Biochemist: The target is the SseB protein N-terminal domain-containing protein from Paenibacillus.

Target sequence: MDFNILVEKANQQHTDEAFVQLVSEVQRLEEMFLLMSPGNKEVPFFGEEDNKNWMYVYTSYPQLEANAPLIFQESVQLHYVKIPTHELLPWLVQHQDHGIFGIRINEGPFGFWISLTDLRNLISETSERVEQLTTTPDKEQ

Starting nanobody, numbered sequentially along the chain: QLQLVESGGGLVQAGGSMRLSCAASRNIGYYSMGWHRQAPGKQRELVAKIFNTVPNYADSVKGRFTISRDNTKNTVYLQMNSLKVEDTAVYYCAAFDFLTLKTYWGQGTQVTVSS

Computed backbone of the complex, before any changes:
């Protein structure tokens, strides 16, 4: 899945539905990459942007390799943790009330972001949709 | 094992100011730090929190209270101005660990605002 192409299409459409579709493709990934602090590989990297605190995730290793160096002003050794998506996203949402506004995904020229509030809502809606589909026949794929 | 000790509470007249301090037993740079309060017969409520340089406030204290931190002293402050009788409570320092999702609490310090 080429997320750069998906992001370009979502930006051209300028709709909430296109963005929700983009995030639903993220949820379908088996695993994601959480960026860790260059100074301490046991602690996630927390960035400040737009007077907010962010965590940083990548949809693939090539995305991390290409874009994570762009975040830092100087060459640093990158640290990351590969985590199943179904474990990572709910864990990230639990930071919502503790000073983390959102996550940046593939941060770079084709990066996108979502607030933890919106992420929690989309995860909940997806769980409800899956439950509804398993009890109501789906006519289309 | 993070330990938090509040200080600076006491009696103050309405309209007055008071500064609370919370000393941490270790580096607080990786914690979301906050102040909560509990008035008699009420539930504990968030007053202010801060991570990095970004603070957040309860609506009831916006413009009157300021949270800040000094990482070189491992200390968080709550500057309280224009105090009201309704601000009377035990104030607790809190630290949230982003890795374990656990919250550490101090013992609390009493703030009493008299009219």
């Amino acid at each position: 899945m080429d997320f750069n192409i998906l992001v370009e299409k979502a930006n051209q459409q300028h709709t909430d539905e296109a963005f929700v579709q983009l995030v639903s493709e993220v949820q379908r990934l088996e695993e994601m990459f959480l960026l860790m602090s260059p100074g301490n590989k046991e602690v996630p990297f927390f960035g400040e942007e737009d007077n907010k605190n962010w965590m940083y995730v990548y949809t693939s290793y090539p995305q991390l390799e290409a874009n994570a160096p762009l975040i830092f002003q100087e060459s640093v050794q990158l640290h990351y943790v590969k985590i199943p998506t179904h474990e990572l996203l709910p864990w990230l949402v639990q930071h919502q009330d503790h000073g983390i506004f959102g996550i940046r995904i593939n941060e770079g020229p084709f990066g996108f972001w979502i607030s933890l509030t919106d992420l929690r809502n989309l995860i909940s809606e997806t769980s409800e949709r899956v439950e509804q589909l398993t009890t109501t026949p789906d006519k289309e794929q | 094992q993070l330990q938090l000790v509040e200080s600076g509470g006491g009696l103050v007249q309405a309209g007055g100011s008071m500064r609370l301090s919370c000393a941490a037993s270790r580096n607080i740079g990786y914690y979301s730090m906050g102040w909560h309060r509990q008035a008699p017969g009420k539930q504990r409520e968030l007053v202010a929190k801060i991570f990095n340089t970004v603070p957040n406030y309860a609506d009831s204290v916006k413009g009157r209270f300021t949270i800040s931190r000094d990482n070189t002293k491992n200390t968080v402050y709550l500057q309280m101005n224009s105090l009201k009788v309704e601000d009377t409570a035990v104030y607790y320092c809190a630290a949230f660990d982003f890795l374990t999702l656990k919250t550490y609490w101090g013992q609390g310090t009493q703030v009493t605002v008299s009219s």

Structural biologist: All structures and outcomes here are computed predictions, untested by experiment.

Biochemist: What happens with tyrosine in place of the binder's Phe51, in CDR2?

Structural biologist: Predicted affinity falls sharply. Phe51 rests against the target's Phe46, Asn53 and Ile100, whereas the variant cannot be placed reliably. This largely nonpolar spot may have no room for the added hydroxyl.

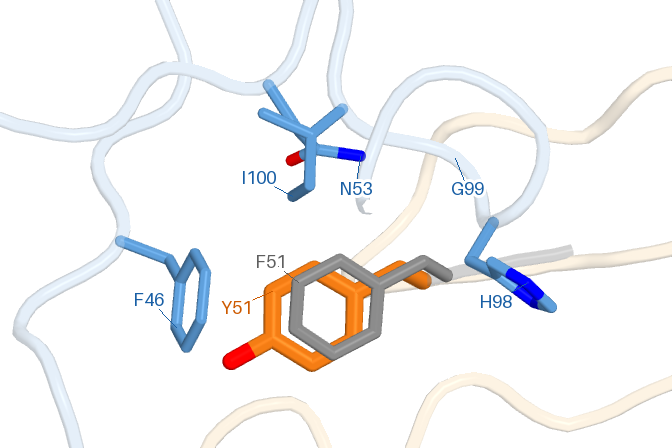
Tyrosine (orange) in place of Phe51 (gray), with target residues including Phe46, Asn53 and Ile100 (blue). Dashes in these pictures mark polar contacts in a single prediction; only those that persist from model to model count as bonds in the text.

Biochemist: How about leucine in place of Phe98 and methionine in place of Leu99, in CDR3?

Structural biologist: Predicted affinity rises, and this becomes the parent sequence. Leu98 gives up target His98 but keeps Phe46, His95 and Ile100, including a backbone hydrogen bond to His95. Where Leu99 only grazes the target's Glu42 and Trp91, flexible Met99 lies against its Val43 and Pro44. That nonpolar contact may help, though either swap could be responsible.

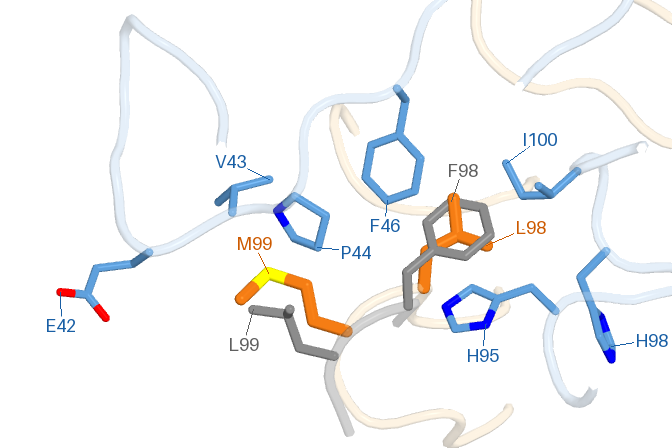
Leucine in place of Phe98 and methionine in place of Leu99, with target Val43, Pro44, Phe46 and His95.

Biochemist: And leucine in place of Val54, in CDR2, with tyrosine in place of Phe96, in CDR3?

Structural biologist: There is a large fall in predicted affinity, and no dependable binding geometry. In the parent sequence, Val54 meets target Glu48, Asn51 and Lys52, while Phe96 meets target His98. Both replacements are bigger, so either might crowd the interface.

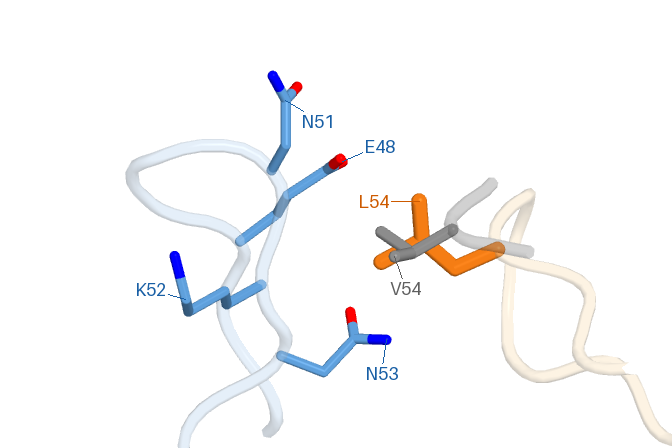
Leucine in place of Val54, with target Glu48, Asn51 and Lys52.

Biochemist: What about glutamate in place of Gly29, in CDR1?

Structural biologist: Predicted affinity rises, so Glu29 joins the parent sequence. Neither residue touches the target consistently, leaving the gain unexplained by contacts.

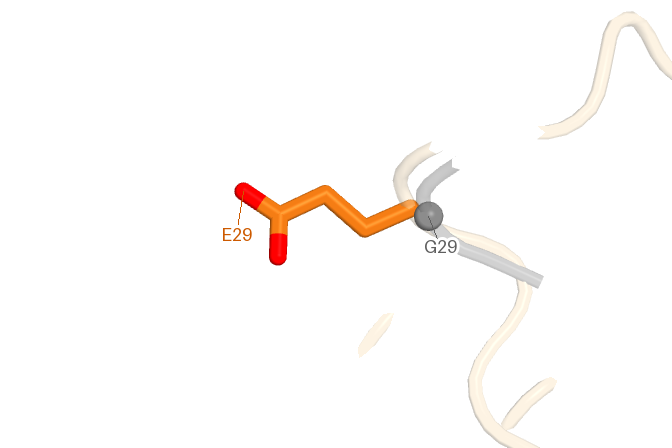
Glutamate in place of Gly29, with no target residue close enough to draw.

Biochemist: What comes of leucine in place of Phe51 and histidine in place of Thr53, in CDR2?

Structural biologist: A large rise in predicted affinity, and both swaps are carried forward. Leu51 retains the contacts with target Phe46, Asn53 and Ile100 and adds Gly99. His53, like threonine, hydrogen-bonds to Glu48 on a target strand. Elsewhere, the binder's Tyr30, Asn52 and Leu98 gain target Asn40, Phe46 and Pro44 respectively, while Leu98 leaves target Ile100 and Met99 leaves target Val43. Leucine may settle in better than a rigid ring, but histidine's share cannot be separated.

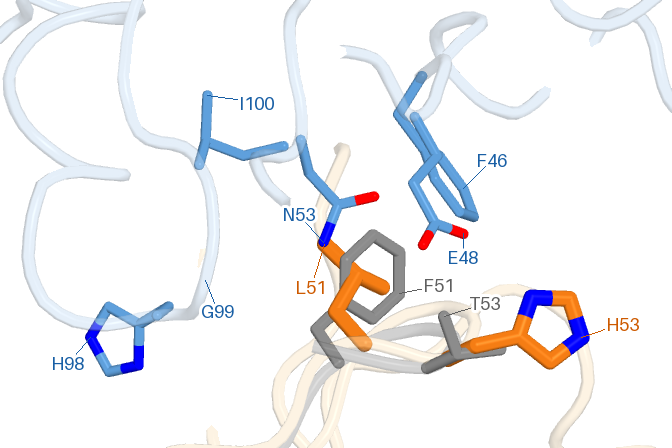
Leucine in place of Phe51 and histidine in place of Thr53, with target Phe46, Glu48, Gly99 and Ile100.

Biochemist: And valine in place of Thr103, in CDR3?

Structural biologist: Predicted affinity is essentially unchanged, and the parent sequence keeps threonine. Both residues merely brush target His98, so the hydroxyl seems to matter little.

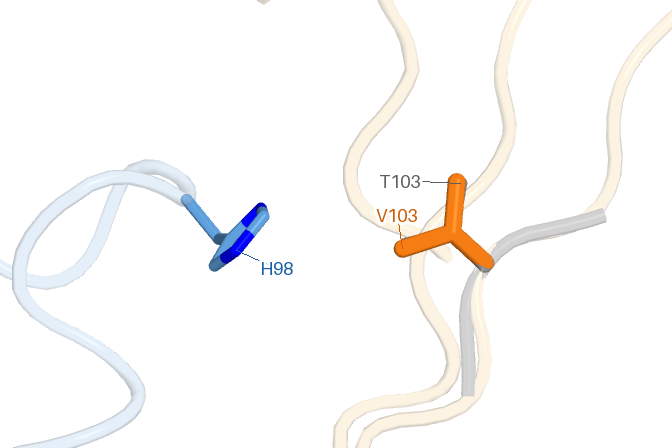
Valine in place of Thr103, with target His98.

Biochemist: What does threonine in place of Leu51 do?

Structural biologist: Predicted affinity falls steeply. Threonine gains a hydrogen bond to the backbone of target His98 but loses Phe46 and Ile100, and the binder's Leu98 slips off target Pro44 and Met55. The polar gain apparently cannot repay the lost hydrophobic packing.

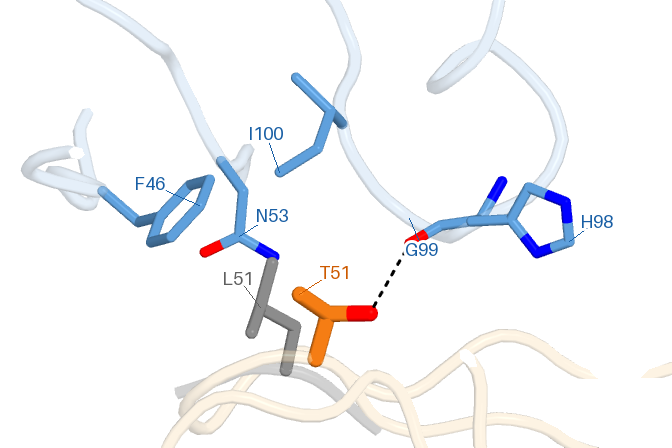
Threonine in place of Leu51, with target Phe46, His98 and Ile100.

Biochemist: How about leucine in place of Asn52, in CDR2, with glycine in place of Leu101, in CDR3?

Structural biologist: This variant's predicted affinity falls far, and its position on the target is uncertain. Asn52 touches target Phe46 and hydrogen-bonds to target Asn53, while Leu101 covers the target's helical Trp91, Gln94 and His95. Leucine's side chain cannot hydrogen-bond and glycine has none to pack, so either loss could matter.

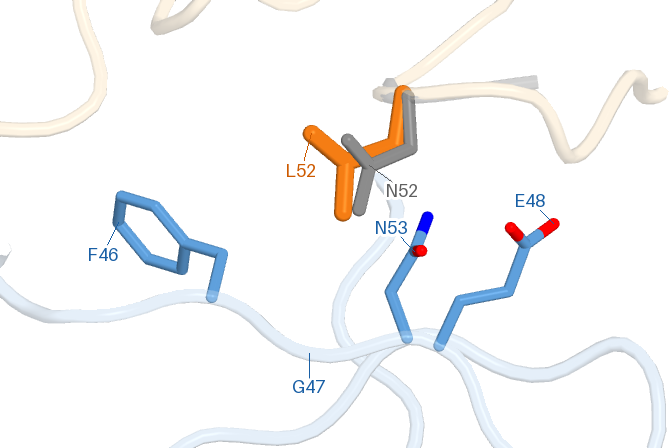
Leucine in place of Asn52, with target Phe46 and Asn53.

Biochemist: And arginine in place of Asn52 with lysine in place of His53?

Structural biologist: Predicted affinity falls heavily. Arg52 touches target Phe46 and bonds to its backbone, but the hydrogen bond to target Asn53 is gone. Lys53 hardly reaches target Glu48, histidine's partner, despite their opposite charges. These side chains may be too long for the site.

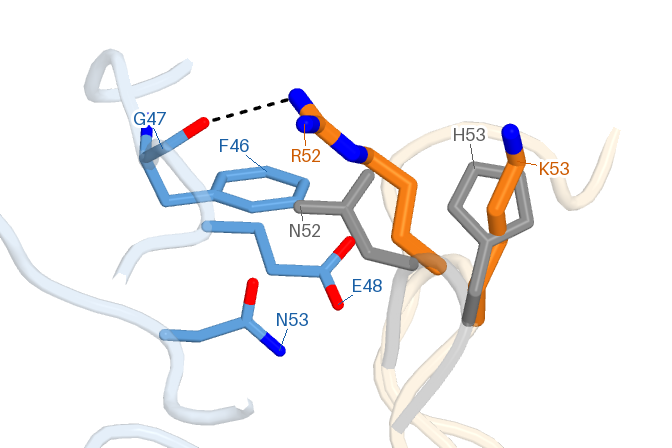
Arginine in place of Asn52 and lysine in place of His53, with target Phe46, Glu48 and Asn53.

Biochemist: What about aspartate in place of Ser32, in CDR1, with valine in place of Leu51?

Structural biologist: The pair brings a steep fall in predicted affinity. Asp32 stays against target His98 but loses serine's hydrogen bond to its backbone, perhaps because a carboxylate cannot donate one. The shorter Val51, like threonine, misses target Phe46 and Ile100. Both swaps may contribute.

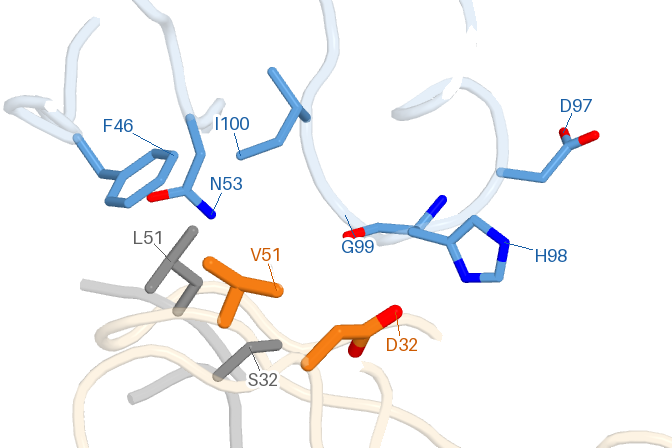
Valine in place of Leu51 and aspartate in place of Ser32, with target Phe46, His98 and Ile100.

Biochemist: How does leucine in place of Phe96 fare?

Structural biologist: Predicted affinity falls. Leucine still meets target His98, but binder Ser32 no longer packs against that residue, and binder Leu101 loses target Trp91. A flat ring may suit the histidine better and help seat neighbouring side chains.

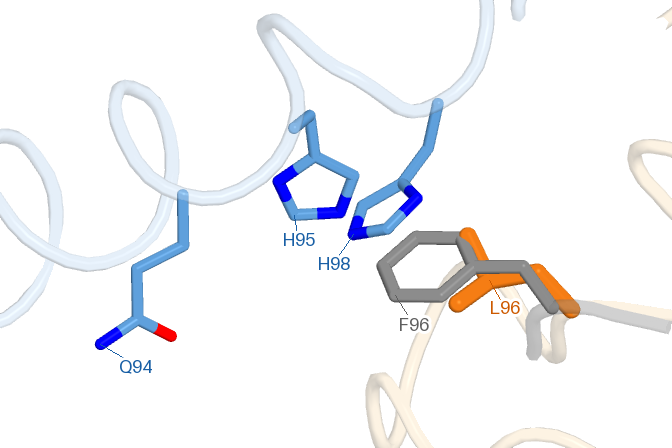
Leucine in place of Phe96, with target His95 and His98.

Biochemist: And threonine in place of Leu51 with valine in place of Leu98?

Structural biologist: Predicted affinity falls far below that of the parent sequence. Thr51 again loses target Phe46 and Ile100. Val98 holds target Phe46 and His95 but seems too short for Pro44 and Met55. Threonine alone is already very costly, so valine's effect is unclear.

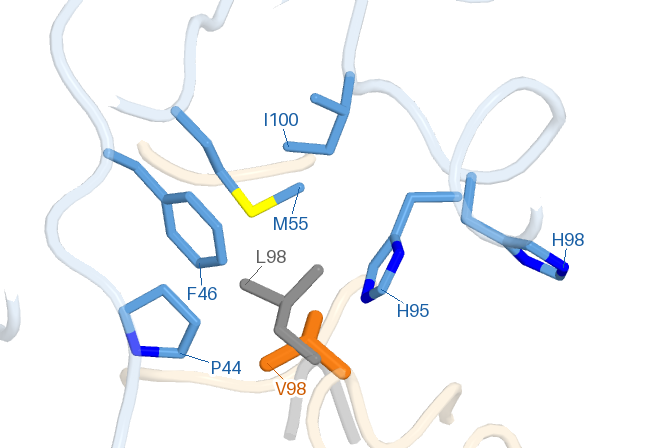
Valine in place of Leu98, with target Pro44, Phe46, Met55 and His95.

Biochemist: What happens with alanine in place of Tyr30, in CDR1, and tyrosine in place of Phe96?

Structural biologist: Predicted affinity takes a large fall. Tyr30 spans the target's loop residues Asn40, Val43 and Phe46, whereas little alanine reaches only Val43. Tyr96 keeps the contact with target His98. Lost coverage is a plausible cause, though the new hydroxyl may also cost something.

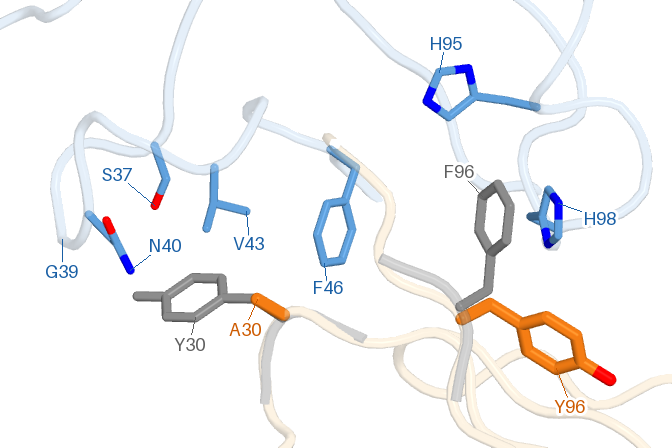
Alanine in place of Tyr30 and tyrosine in place of Phe96, with target Asn40, Val43, Phe46 and His98.

Biochemist: How about lysine in place of both Asn52 and His53?

Structural biologist: Again predicted affinity falls sharply. Lys52 still lies against target Phe46, but the hydrogen bonds to target Asn53 and Glu48 disappear, and binder Leu98 loses target Pro44. As with the arginine variant, positive charge seems no substitute for well-placed polar groups.

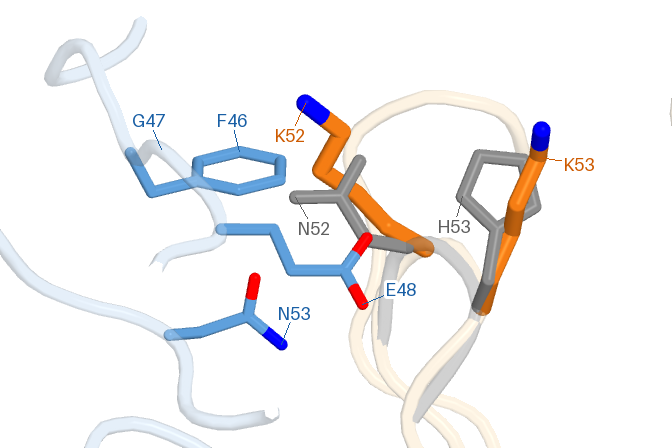
Lysine in place of both Asn52 and His53, with target Phe46, Glu48 and Asn53.

Biochemist: And asparagine in place of Phe96 with tyrosine in place of Leu98?

Structural biologist: Predicted affinity falls greatly, and no trustworthy arrangement emerges. Asparagine removes the ring beside target His98, while tyrosine may fit poorly where leucine nestles among target Pro44, Phe46, Met55 and His95. Their effects cannot be told apart.

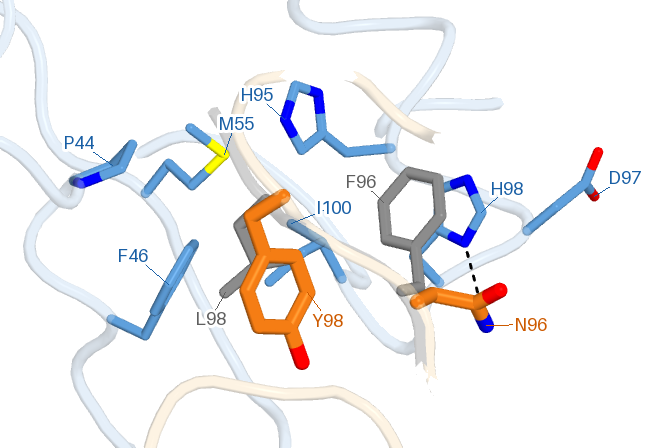
Tyrosine in place of Leu98 and asparagine in place of Phe96, with target Pro44, Phe46, His95 and His98.

Biochemist: What does arginine in place of Phe96 do?

Structural biologist: It causes a large fall in predicted affinity. Arginine keeps the contact with target His98 and adds a hydrogen bond to it, yet binder Leu98 loses target Pro44 and Met55, and binder Leu101 loses target Trp91. The long, charged side chain may unsettle CDR3's hydrophobic packing.

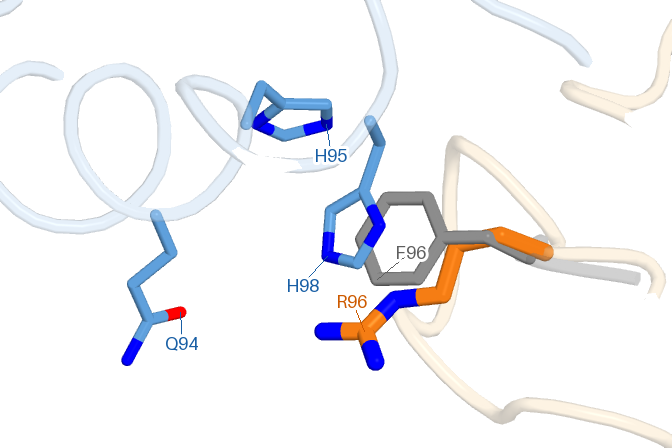
Arginine in place of Phe96, with target His95 and His98.

Biochemist: What about isoleucine in place of Tyr30 with tryptophan in place of Leu101?

Structural biologist: Predicted affinity falls steeply, with no reliable placement on the target. Isoleucine may lack tyrosine's reach across target Asn40, Val43 and Phe46, or tryptophan may be too bulky against target Trp91, Gln94 and His95.

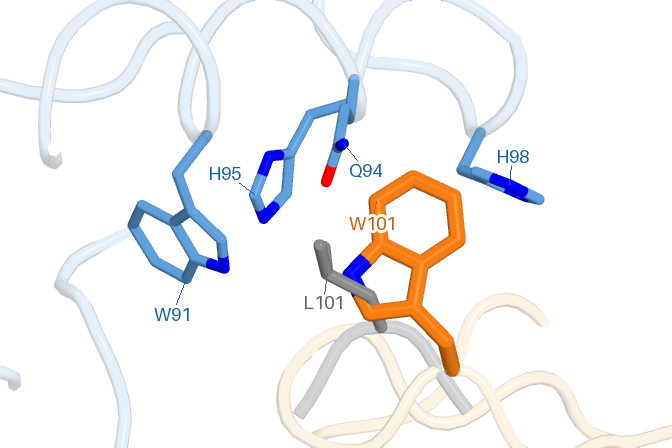
Tryptophan in place of Leu101, with target Trp91, Gln94 and His95.

Biochemist: Which variant comes out best overall?

Structural biologist: The one carrying Glu29, Leu51, His53, Leu98 and Met99. Its predicted affinity is far above the starting nanobody's, and its interface is modelled with confidence.

Its sequence: QLQLVESGGGLVQAGGSMRLSCAASRNIEYYSMGWHRQAPGKQRELVAKILNHVPNYADSVKGRFTISRDNTKNTVYLQMNSLKVEDTAVYYCAAFDLMTLKTYWGQGTQVTVSS

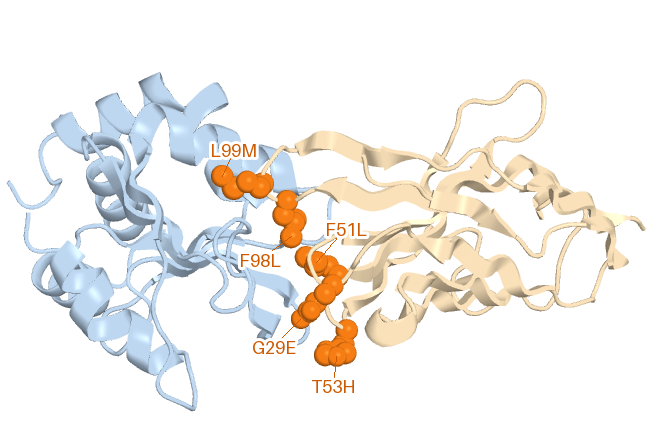
The whole final complex, with the target pale blue, the binder pale orange and side chains that differ from the start as orange spheres.

Biochemist: So what does this target want from a binder?

Structural biologist: The predictions favor medium-sized hydrophobic side chains around the target's Phe46: binder Leu51 reaching to target Ile100, and binder Leu98 to target Pro44 and Met55. Met99 and Leu101 extend the binder's nonpolar surface onto the helix bearing target Trp91. The favored binder has rings at Phe96, against target His98, and at Tyr30, across target Asn40, Val43 and Phe46.

Its polar residues supply hydrogen bonds: Ser32 and Lys49 to the backbone of target His98 and Asp97, and Asn52 and His53 to target Asn53 and Glu48, respectively. Binder Glu29 is favored without any lasting contact.

The clearest things to avoid in the binder are tyrosine or threonine at 51 and leucine or arginine at 96. Paired swaps also argue, less directly, against long cationic residues at 52 and 53, aspartate at 32, losing the ring at 30, and very small or very bulky residues at 101. In these predictions, an extra hydrogen bond does not make up for lost hydrophobic packing.